A binder for this site on the transcription elongation factor GreA had to match a chemically mixed surface, where aromatic and aliphatic side chains lay among acidic ones, across strands and proline-containing loops. Covering nonpolar groups is generally favorable, while taking water away from a charged neighbor is costly.

Target sequence: MEMQKEYPMTQEGFDKLEVELEHLKTVRRPEVVEKIKVARSFGDLSENSEYDAAKDEQGFVEQEITKIEMMLRHAVIIEDDGSKSEVQIGRTVTFAEVPGNEEESYKIVGSAEADPFEGKISNESPIAKALLGKKVGDEVNVPLPNGNEMRVKIVEIS

Starting minibinder, 81 residues: GPEISKKELIRLLKELYEIVKKPGVLSNEEIERVKEILREIKKYPGFSLSPGRMLVAIVQYPPYMQKALDKIEEAIEELEQ

The predicted pose of the binder on its target:
Amino acid sequence: MEMQKEYPMTQEGFDKLEVELEHLKTVRRPEVVEKIKVARSFGDLSENSEYDAAKDEQGFVEQEITKIEMMLRHAVIIEDDGSKSEVQIGRTVTFAEVPGNEEESYKIVGSAEADPFEGKISNESPIAKALLGKKVGDEVNVPLPNGNEMRVKIVEIS
Amino acid sequence: GPEISKKELIRLLKELYEIVKKPGVLSNEEIERVKEILREIKKYPGFSLSPGRMLVAIVQYPPYMQKALDKIEEAIEELEQ
């Protein structure tokens, strides 16, 4: 069954995925193939353990390649219209948990570009879904995985 | 010097790792402990791991939990070198 999901992302995110895909194909894949070849050349119990680990790594690398290829094939480039009136993919939202005043800023991006440690959250994440379409000053309840909610207030959109 | 020592920072990071590594959804008590740990590690100057971003990864984005574990482990390894 063909994937029906589109992957919204910025042009920058698309370019980053292309670089990562090239790295996986030209560096990681050959590296793992060599590890398997070396592990297979030994004839003892150590060989079995190393071979199993190398095969697991191969599976991970191949899964990542397939995932990135699908994302690039179905990518939808999102352009910002310059408005800052509401939270939108491609924009940075600043919010603070209520009660409290600690602010966090995140750019909302497609899931392919998401990395919360780089200040980028997926438009499909629970917090982004709750924030999309909201405006500065809005207070928003974000569902948490444990069944509770986190209340946040939107401070700035840029 | 820093308000907490490097050894205390490593200890806190190891505790954080064990909380996040546990299978299942974090309880409210565990989330509060995570928040407390993150406030304490913020006291160590020059530590590159953002407490706010770690919190978001741990408590609001289950798919990001493995990435959080990786970052904690990397931080521990760098500190122990």

All structures and changes in binding described here were computed predictions, not measurements. Each step edited the best design so far, called the baseline.

## Step 1: positions 31, 49 and 53

Ile31Val + Leu49Pro + Arg53Glu was predicted to be very harmful and was dropped. The variant could not be placed reliably on the target. In the baseline, binder Arg53 had rested against target Tyr106, Phe117 and Gly119 and hydrogen-bonded to the Phe117 backbone, while binder Ile31 and Leu49 made little or no contact. Glutamate cannot donate that bond and may have suited the acidic surroundings poorly, but its effect was not isolated.

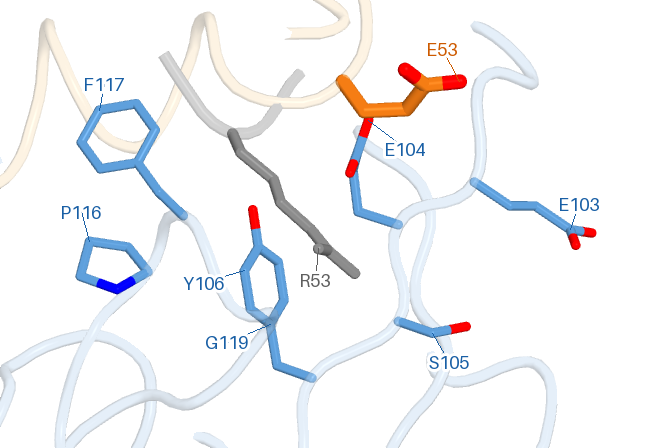
Arg53Glu laid onto the earlier pose, with the old side chain gray, the new one orange, and target residues including Tyr106, Phe117 and Gly119 blue. Only one of the repeated predictions is pictured each time, with dashes for its possible hydrogen bonds; the text follows the consensus of the predictions, so the two can differ.

## Step 2: positions 25, 64 and 67

Val25Ile + Tyr64Arg + Lys67Glu was also very harmful in the prediction and was discarded, with no dependable bound model. Binder Val25 had touched target Pro145 and Asn146, binder Tyr64 had covered target Ala114 and Pro116, and binder Lys67 had formed a salt bridge with target Asp115. This step alone could not show which change mattered.

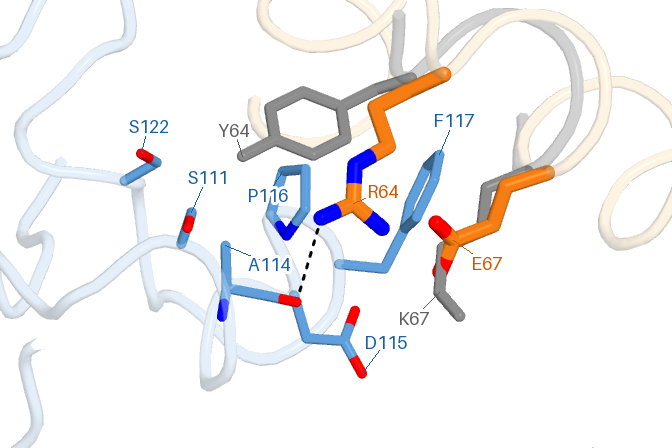
Tyr64Arg and Lys67Glu with target Ala114, Asp115, Pro116 and Phe117.

## Step 3: positions 26, 28 and 57

The prediction for Leu26Gln + Asn28Leu + Ala57Phe was harmful, so the starting design remained the baseline. The variant's placement was uncertain. Previously, the backbone of binder Leu26 had hydrogen-bonded to target Asn146, and binder Asn28 to both Asn146 and Asn148. Leucine at 28 lacked a polar side chain, and a ring replacing binder Ala57 may have crowded its partner, target Phe117.

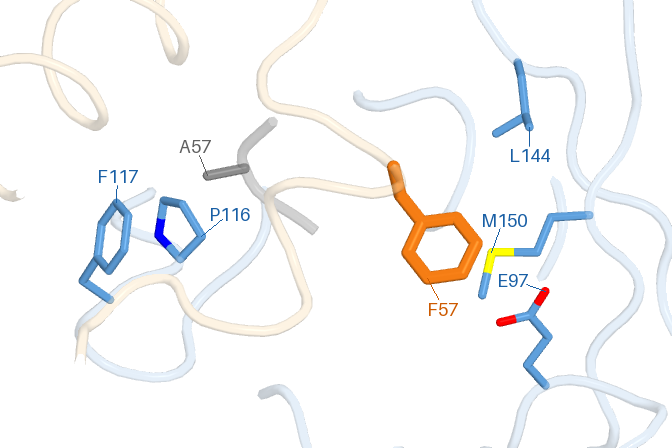
Ala57Phe laid onto the earlier pose, with target Pro116, Phe117, Leu144 and Met150.

## Step 4: positions 28 and 53

Asn28Asp + Arg53Ile was predicted to be helpful and became the baseline. In binder helix 2, Asp28 kept the hydrogen bonds to target Asn146 and Asn148. In helix 3, Ile53 retained only the arginine's packing against target Phe117.

The binder also shifted. Its Leu55 reached target Tyr106 and Ile127, its Val56 moved from Tyr106 to Pro116, and its Met54 and Ala57 left Phe117. The gain may have come from this reseating of helix 3, though neither edit could be credited alone.

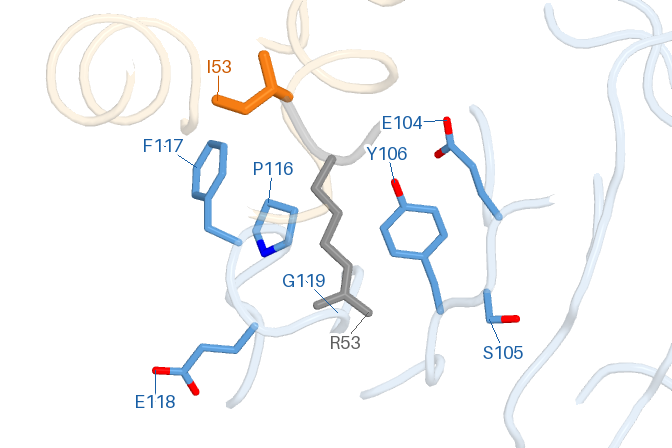
Arg53Ile with target Tyr106, Phe117 and Gly119.

## Step 5: position 59

Val59Phe, predicted to be very helpful, was carried forward. The valine in binder helix 3 had only grazed target Leu144 and Pro145, whereas phenylalanine settled against Pro126, Val142, Leu144 and Met150. The larger ring probably filled a hydrophobic patch that valine was too short to cover.

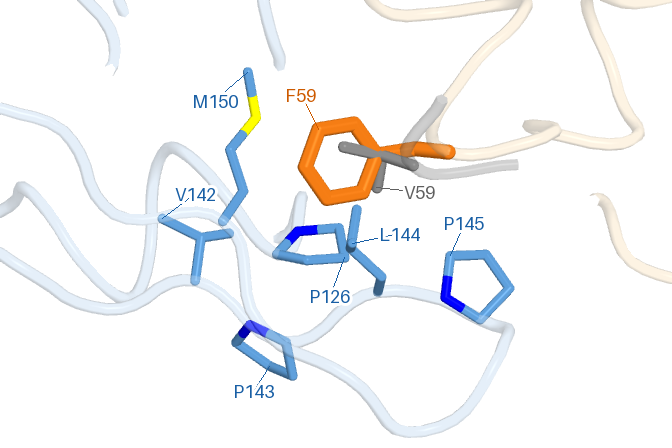
Val59Phe with target Pro126, Val142, Leu144 and Met150.

## Step 6: position 55

Leu55Pro came out as harmful in the prediction and was not kept. Both binder residues lay against target Tyr106, so the contacts did not explain the loss. Proline offers less nonpolar surface and can strain a helix, either of which might have contributed.

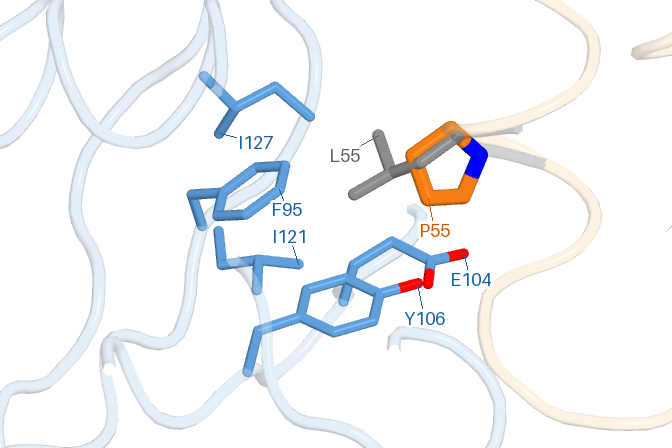
Leu55Pro with target Tyr106, Ile121 and Ile127.

## Step 7: positions 50, 55 and 61

Together, Ser50Pro + Leu55Pro + Tyr61Glu were predicted to be helpful, and all three entered the baseline. Each position kept its target partner: Phe117, Tyr106 and Pro126, respectively. Binder Pro51 gained contact with target Gly119, while binder Lys71 left target Phe117.

Since Leu55Pro alone had been unfavorable, the other edits apparently outweighed or altered its effect. Pro50 may have stiffened the loop leading into helix 3, but its share could not be separated from that of Glu61.

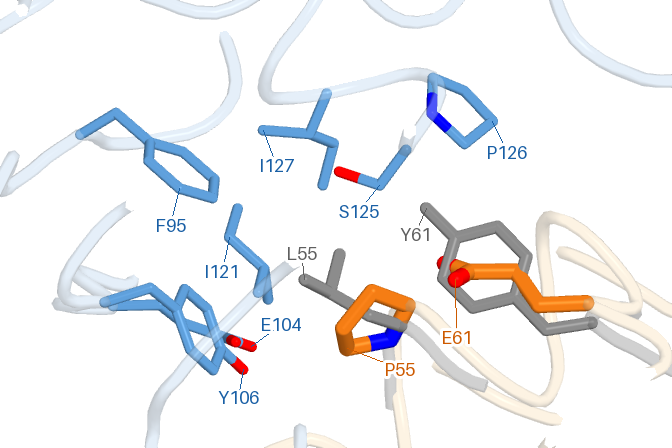
Leu55Pro and Tyr61Glu with target Tyr106, Ser125, Pro126 and Ile127.

## Step 8: positions 55, 59 and 64

Pro55Val + Phe59Tyr + Tyr64Asn was predicted to be harmful and was set aside. Binder Tyr59 hydrogen-bonded to the backbone of target Pro143 and touched Pro145, but gave up Val142, Leu144 and Met150. Binder Val55 added target Ile127, and binder Asn64 stayed on target Pro116 and Phe117. Among other changes, binder Gly52 lost its backbone hydrogen bond to target Tyr106. The new hydroxyl may have drawn the ring off its hydrophobic patch, although the other edits could have shared the blame.

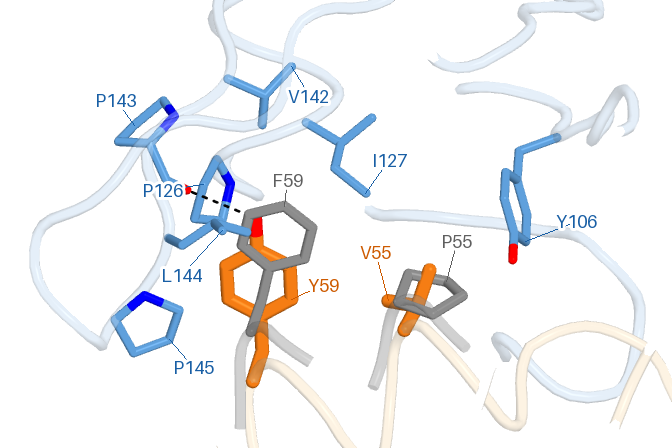
Phe59Tyr and Pro55Val with target Tyr106, Ile127, Pro143 and Leu144.

## Step 9: positions 53 and 67

Ile53Phe + Lys67Glu drew a very harmful prediction, and the baseline stood. Both binder positions still touched target Phe117, but in helix 4 the salt bridge to target Asp115 gave way to two neighboring negative charges. Either that repulsion or the extra bulk at 53 could have been responsible.

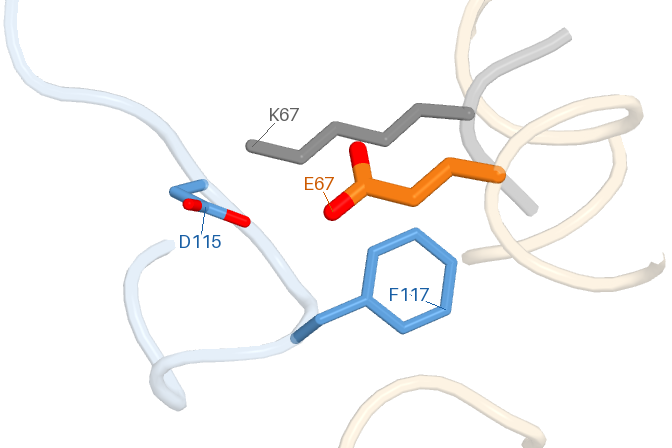
Lys67Glu in the double variant, with target Asp115 and Phe117.

## Step 10: position 67

On its own, Lys67Glu was predicted to be harmless, leaving binding about unchanged, and was not adopted. Binder Glu67 again sat near target Asp115 and against Phe117, and binder Lys71 regained Phe117, as it had in step 9. The salt bridge therefore seemed dispensable. This pointed to Ile53Phe, at least alongside Glu67, as the cause of the previous loss, though the contacts did not show why.

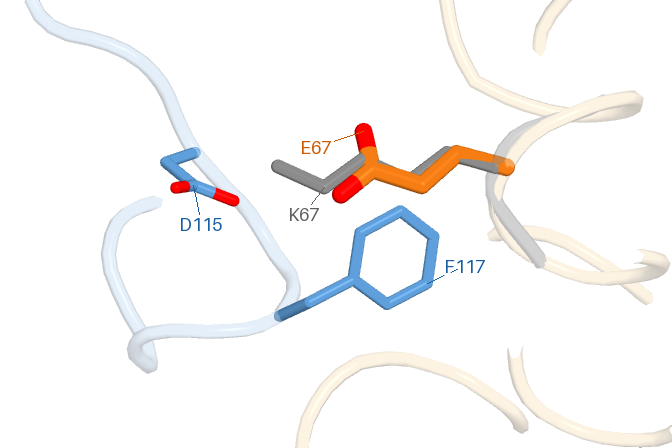
Lys67Glu alone, with target Asp115 and Phe117.

## Step 11: positions 28, 54 and 64

Asp28His + Met54Arg + Tyr64Leu was predicted to be very harmful and was rejected. No trustworthy complex emerged. The edits replaced the binder's hydrogen-bond partner for target Asn146 and Asn148, its methionine against target Glu104 and Met150, and its ring over target Pro116 and Phe117. Any of these could have mattered.

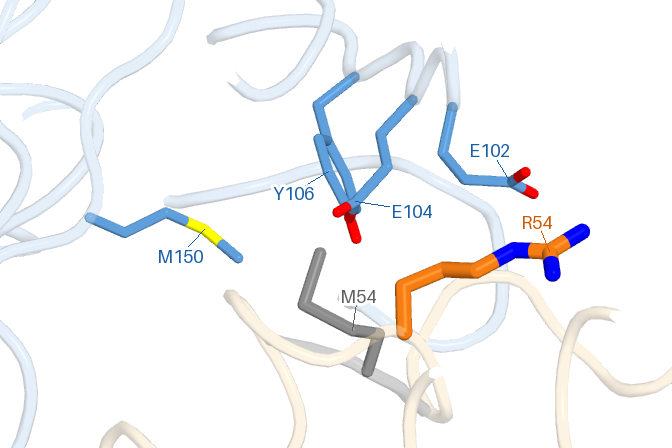
Met54Arg with target Glu102, Glu104, Tyr106 and Met150.

## Step 12: position 54

The single edit Met54Lys was computed to be very harmful and was dropped. It left the binder without a reliable placement. Lysine might have seemed a natural partner for target Glu104, but the methionine in helix 3 had also lain against target Met150. The position probably needed uncharged packing, which would fit the arginine variant of step 11 too.

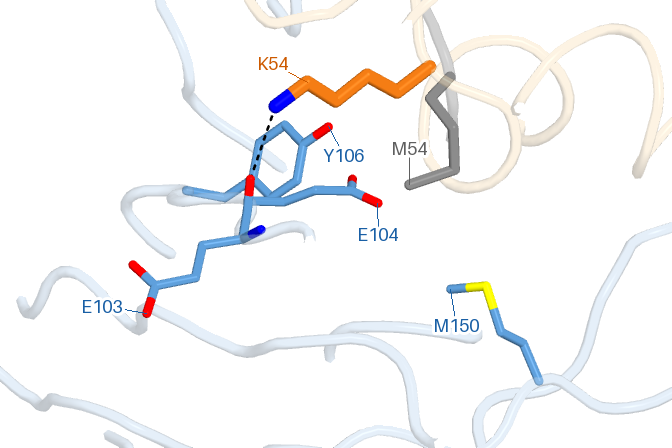
Met54Lys with target Glu103, Glu104, Tyr106 and Met150.

## Step 13: position 11

Arg11Lys was predicted to be harmless, making no real difference, and the baseline stayed. Neither residue in binder helix 1 made lasting contact with the target, and the charge was conserved.

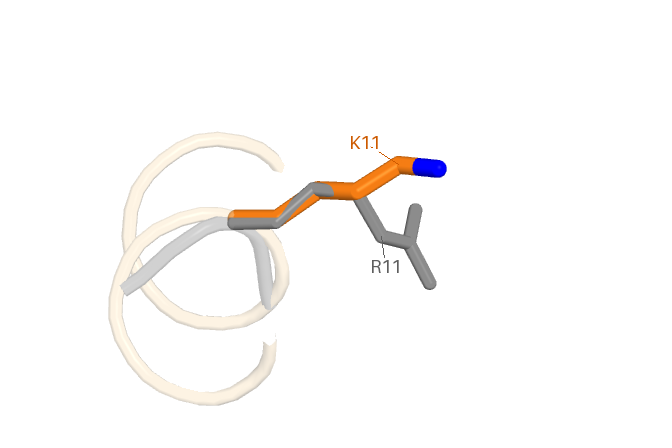
Arg11Lys, with no target residue near enough to draw.

## Step 14: position 25

Val25Ile was likewise harmless but brought no predicted gain, so valine was retained. Both side chains in this binder loop touched target Pro145 and Asn146, suggesting room for an extra carbon. With Val25Ile and Lys67Glu each tolerated, Tyr64Arg became the likeliest culprit in step 2, although that step had used a different baseline.

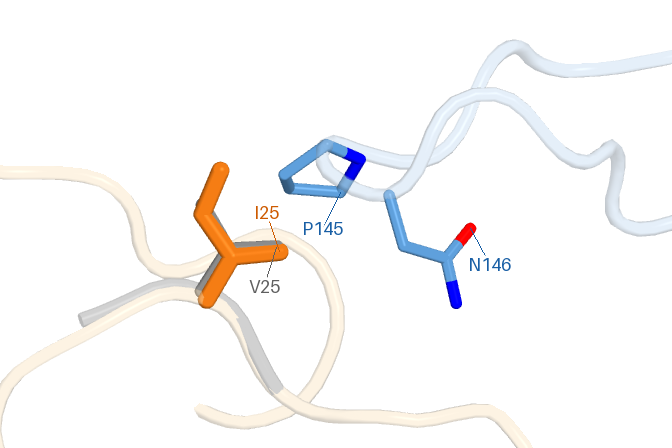
Val25Ile with target Pro145 and Asn146.

## Step 15: positions 27 and 52

For Ser27His + Gly52Tyr the prediction was very harmful, and neither edit was kept. Binder position 27 only brushed target Asn146 before and after. Binder Tyr52 lay against target Tyr106, Pro116 and Ile121, but the glycine's backbone hydrogen bond to Tyr106 disappeared, and binder Pro51 left target Gly119. The loop may have needed glycine's small size or backbone freedom, though that edit was not tested alone.

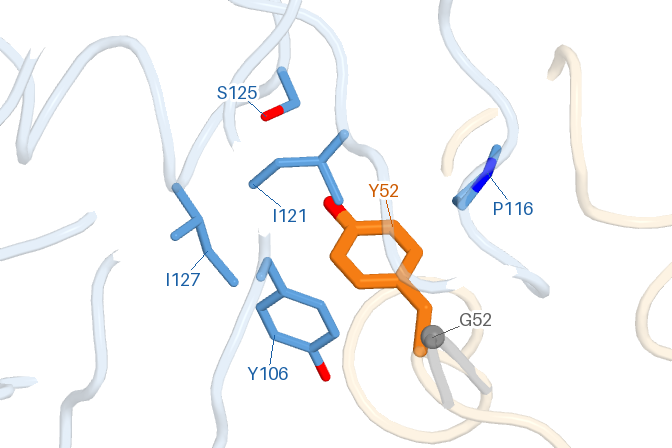
Gly52Tyr with target Tyr106, Pro116 and Ile121.

## Step 16: positions 61, 67 and 68

Glu61Leu + Lys67Asn + Ala68Ser was predicted to be very harmful and was discarded. Binder Leu61 nearly lost touch with target Pro126. Binder Asn67 and Ser68 stayed against target Phe117, without the salt bridge to Asp115. Step 10 argued against that bridge as the sole cause, leaving looser packing at 61 or a poorer match to the Phe117 ring as possibilities.

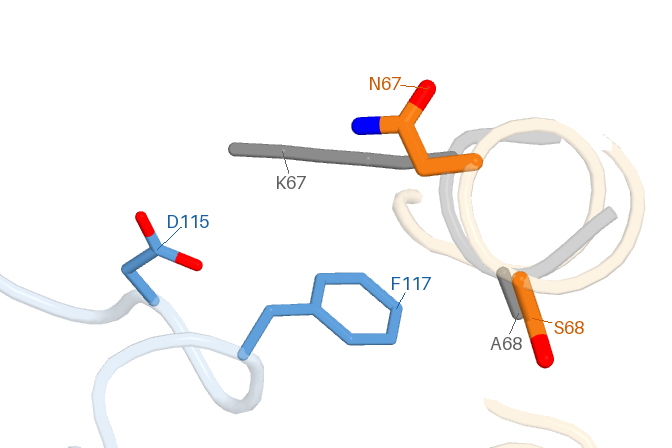
Lys67Asn and Ala68Ser with target Asp115 and Phe117.

## What the predictions favored

The best design was the baseline from step 7, carrying Asn28Asp + Ser50Pro + Arg53Ile + Leu55Pro + Val59Phe + Tyr61Glu. It was predicted to bind far better than the start, with a confidently modelled interface.

Final sequence: GPEISKKELIRLLKELYEIVKKPGVLSDEEIERVKEILREIKKYPGFSLPPGIMPVAIFQEPPYMQKALDKIEEAIEELEQ

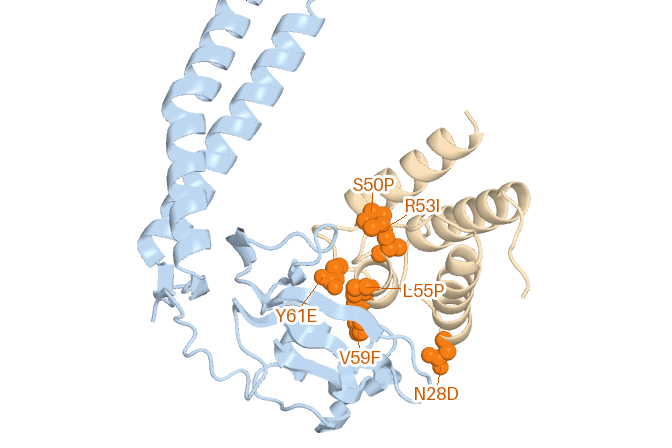
The final complex, with the target pale blue, the binder pale orange, and side chains that differ from the start as orange spheres.

The predictions favored a nonpolar core on binder helix 3. The clearest gain came from phenylalanine at 59, facing target Pro126, Ile127, Val142, Leu144 and Met150, with binder Met54 also covering Met150. Binder Pro50, Pro51, Ile53, Val56, Tyr64, Lys67 and Ala68 surrounded target Phe117, while binder Gly52 and Pro55 met target Tyr106. On the polar side, binder Asp28 and the Leu26 backbone hydrogen-bonded around target Asn146. The salt bridges from binder Lys35 and Lys42 to target Glu97 and Glu102 went untested, and positions 11, 25 and 67 each tolerated a single edit.

The predictions disfavored positive charge at 54, despite the acidic neighbor. Less certainly, because these came in combined edits, they also disfavored aromatic bulk at 52 or 53, a hydroxyl on the ring at 59, and arginine at 64. Overall, they favored well-fitted nonpolar side chains and preserved backbone hydrogen bonds over simply matching opposite charges.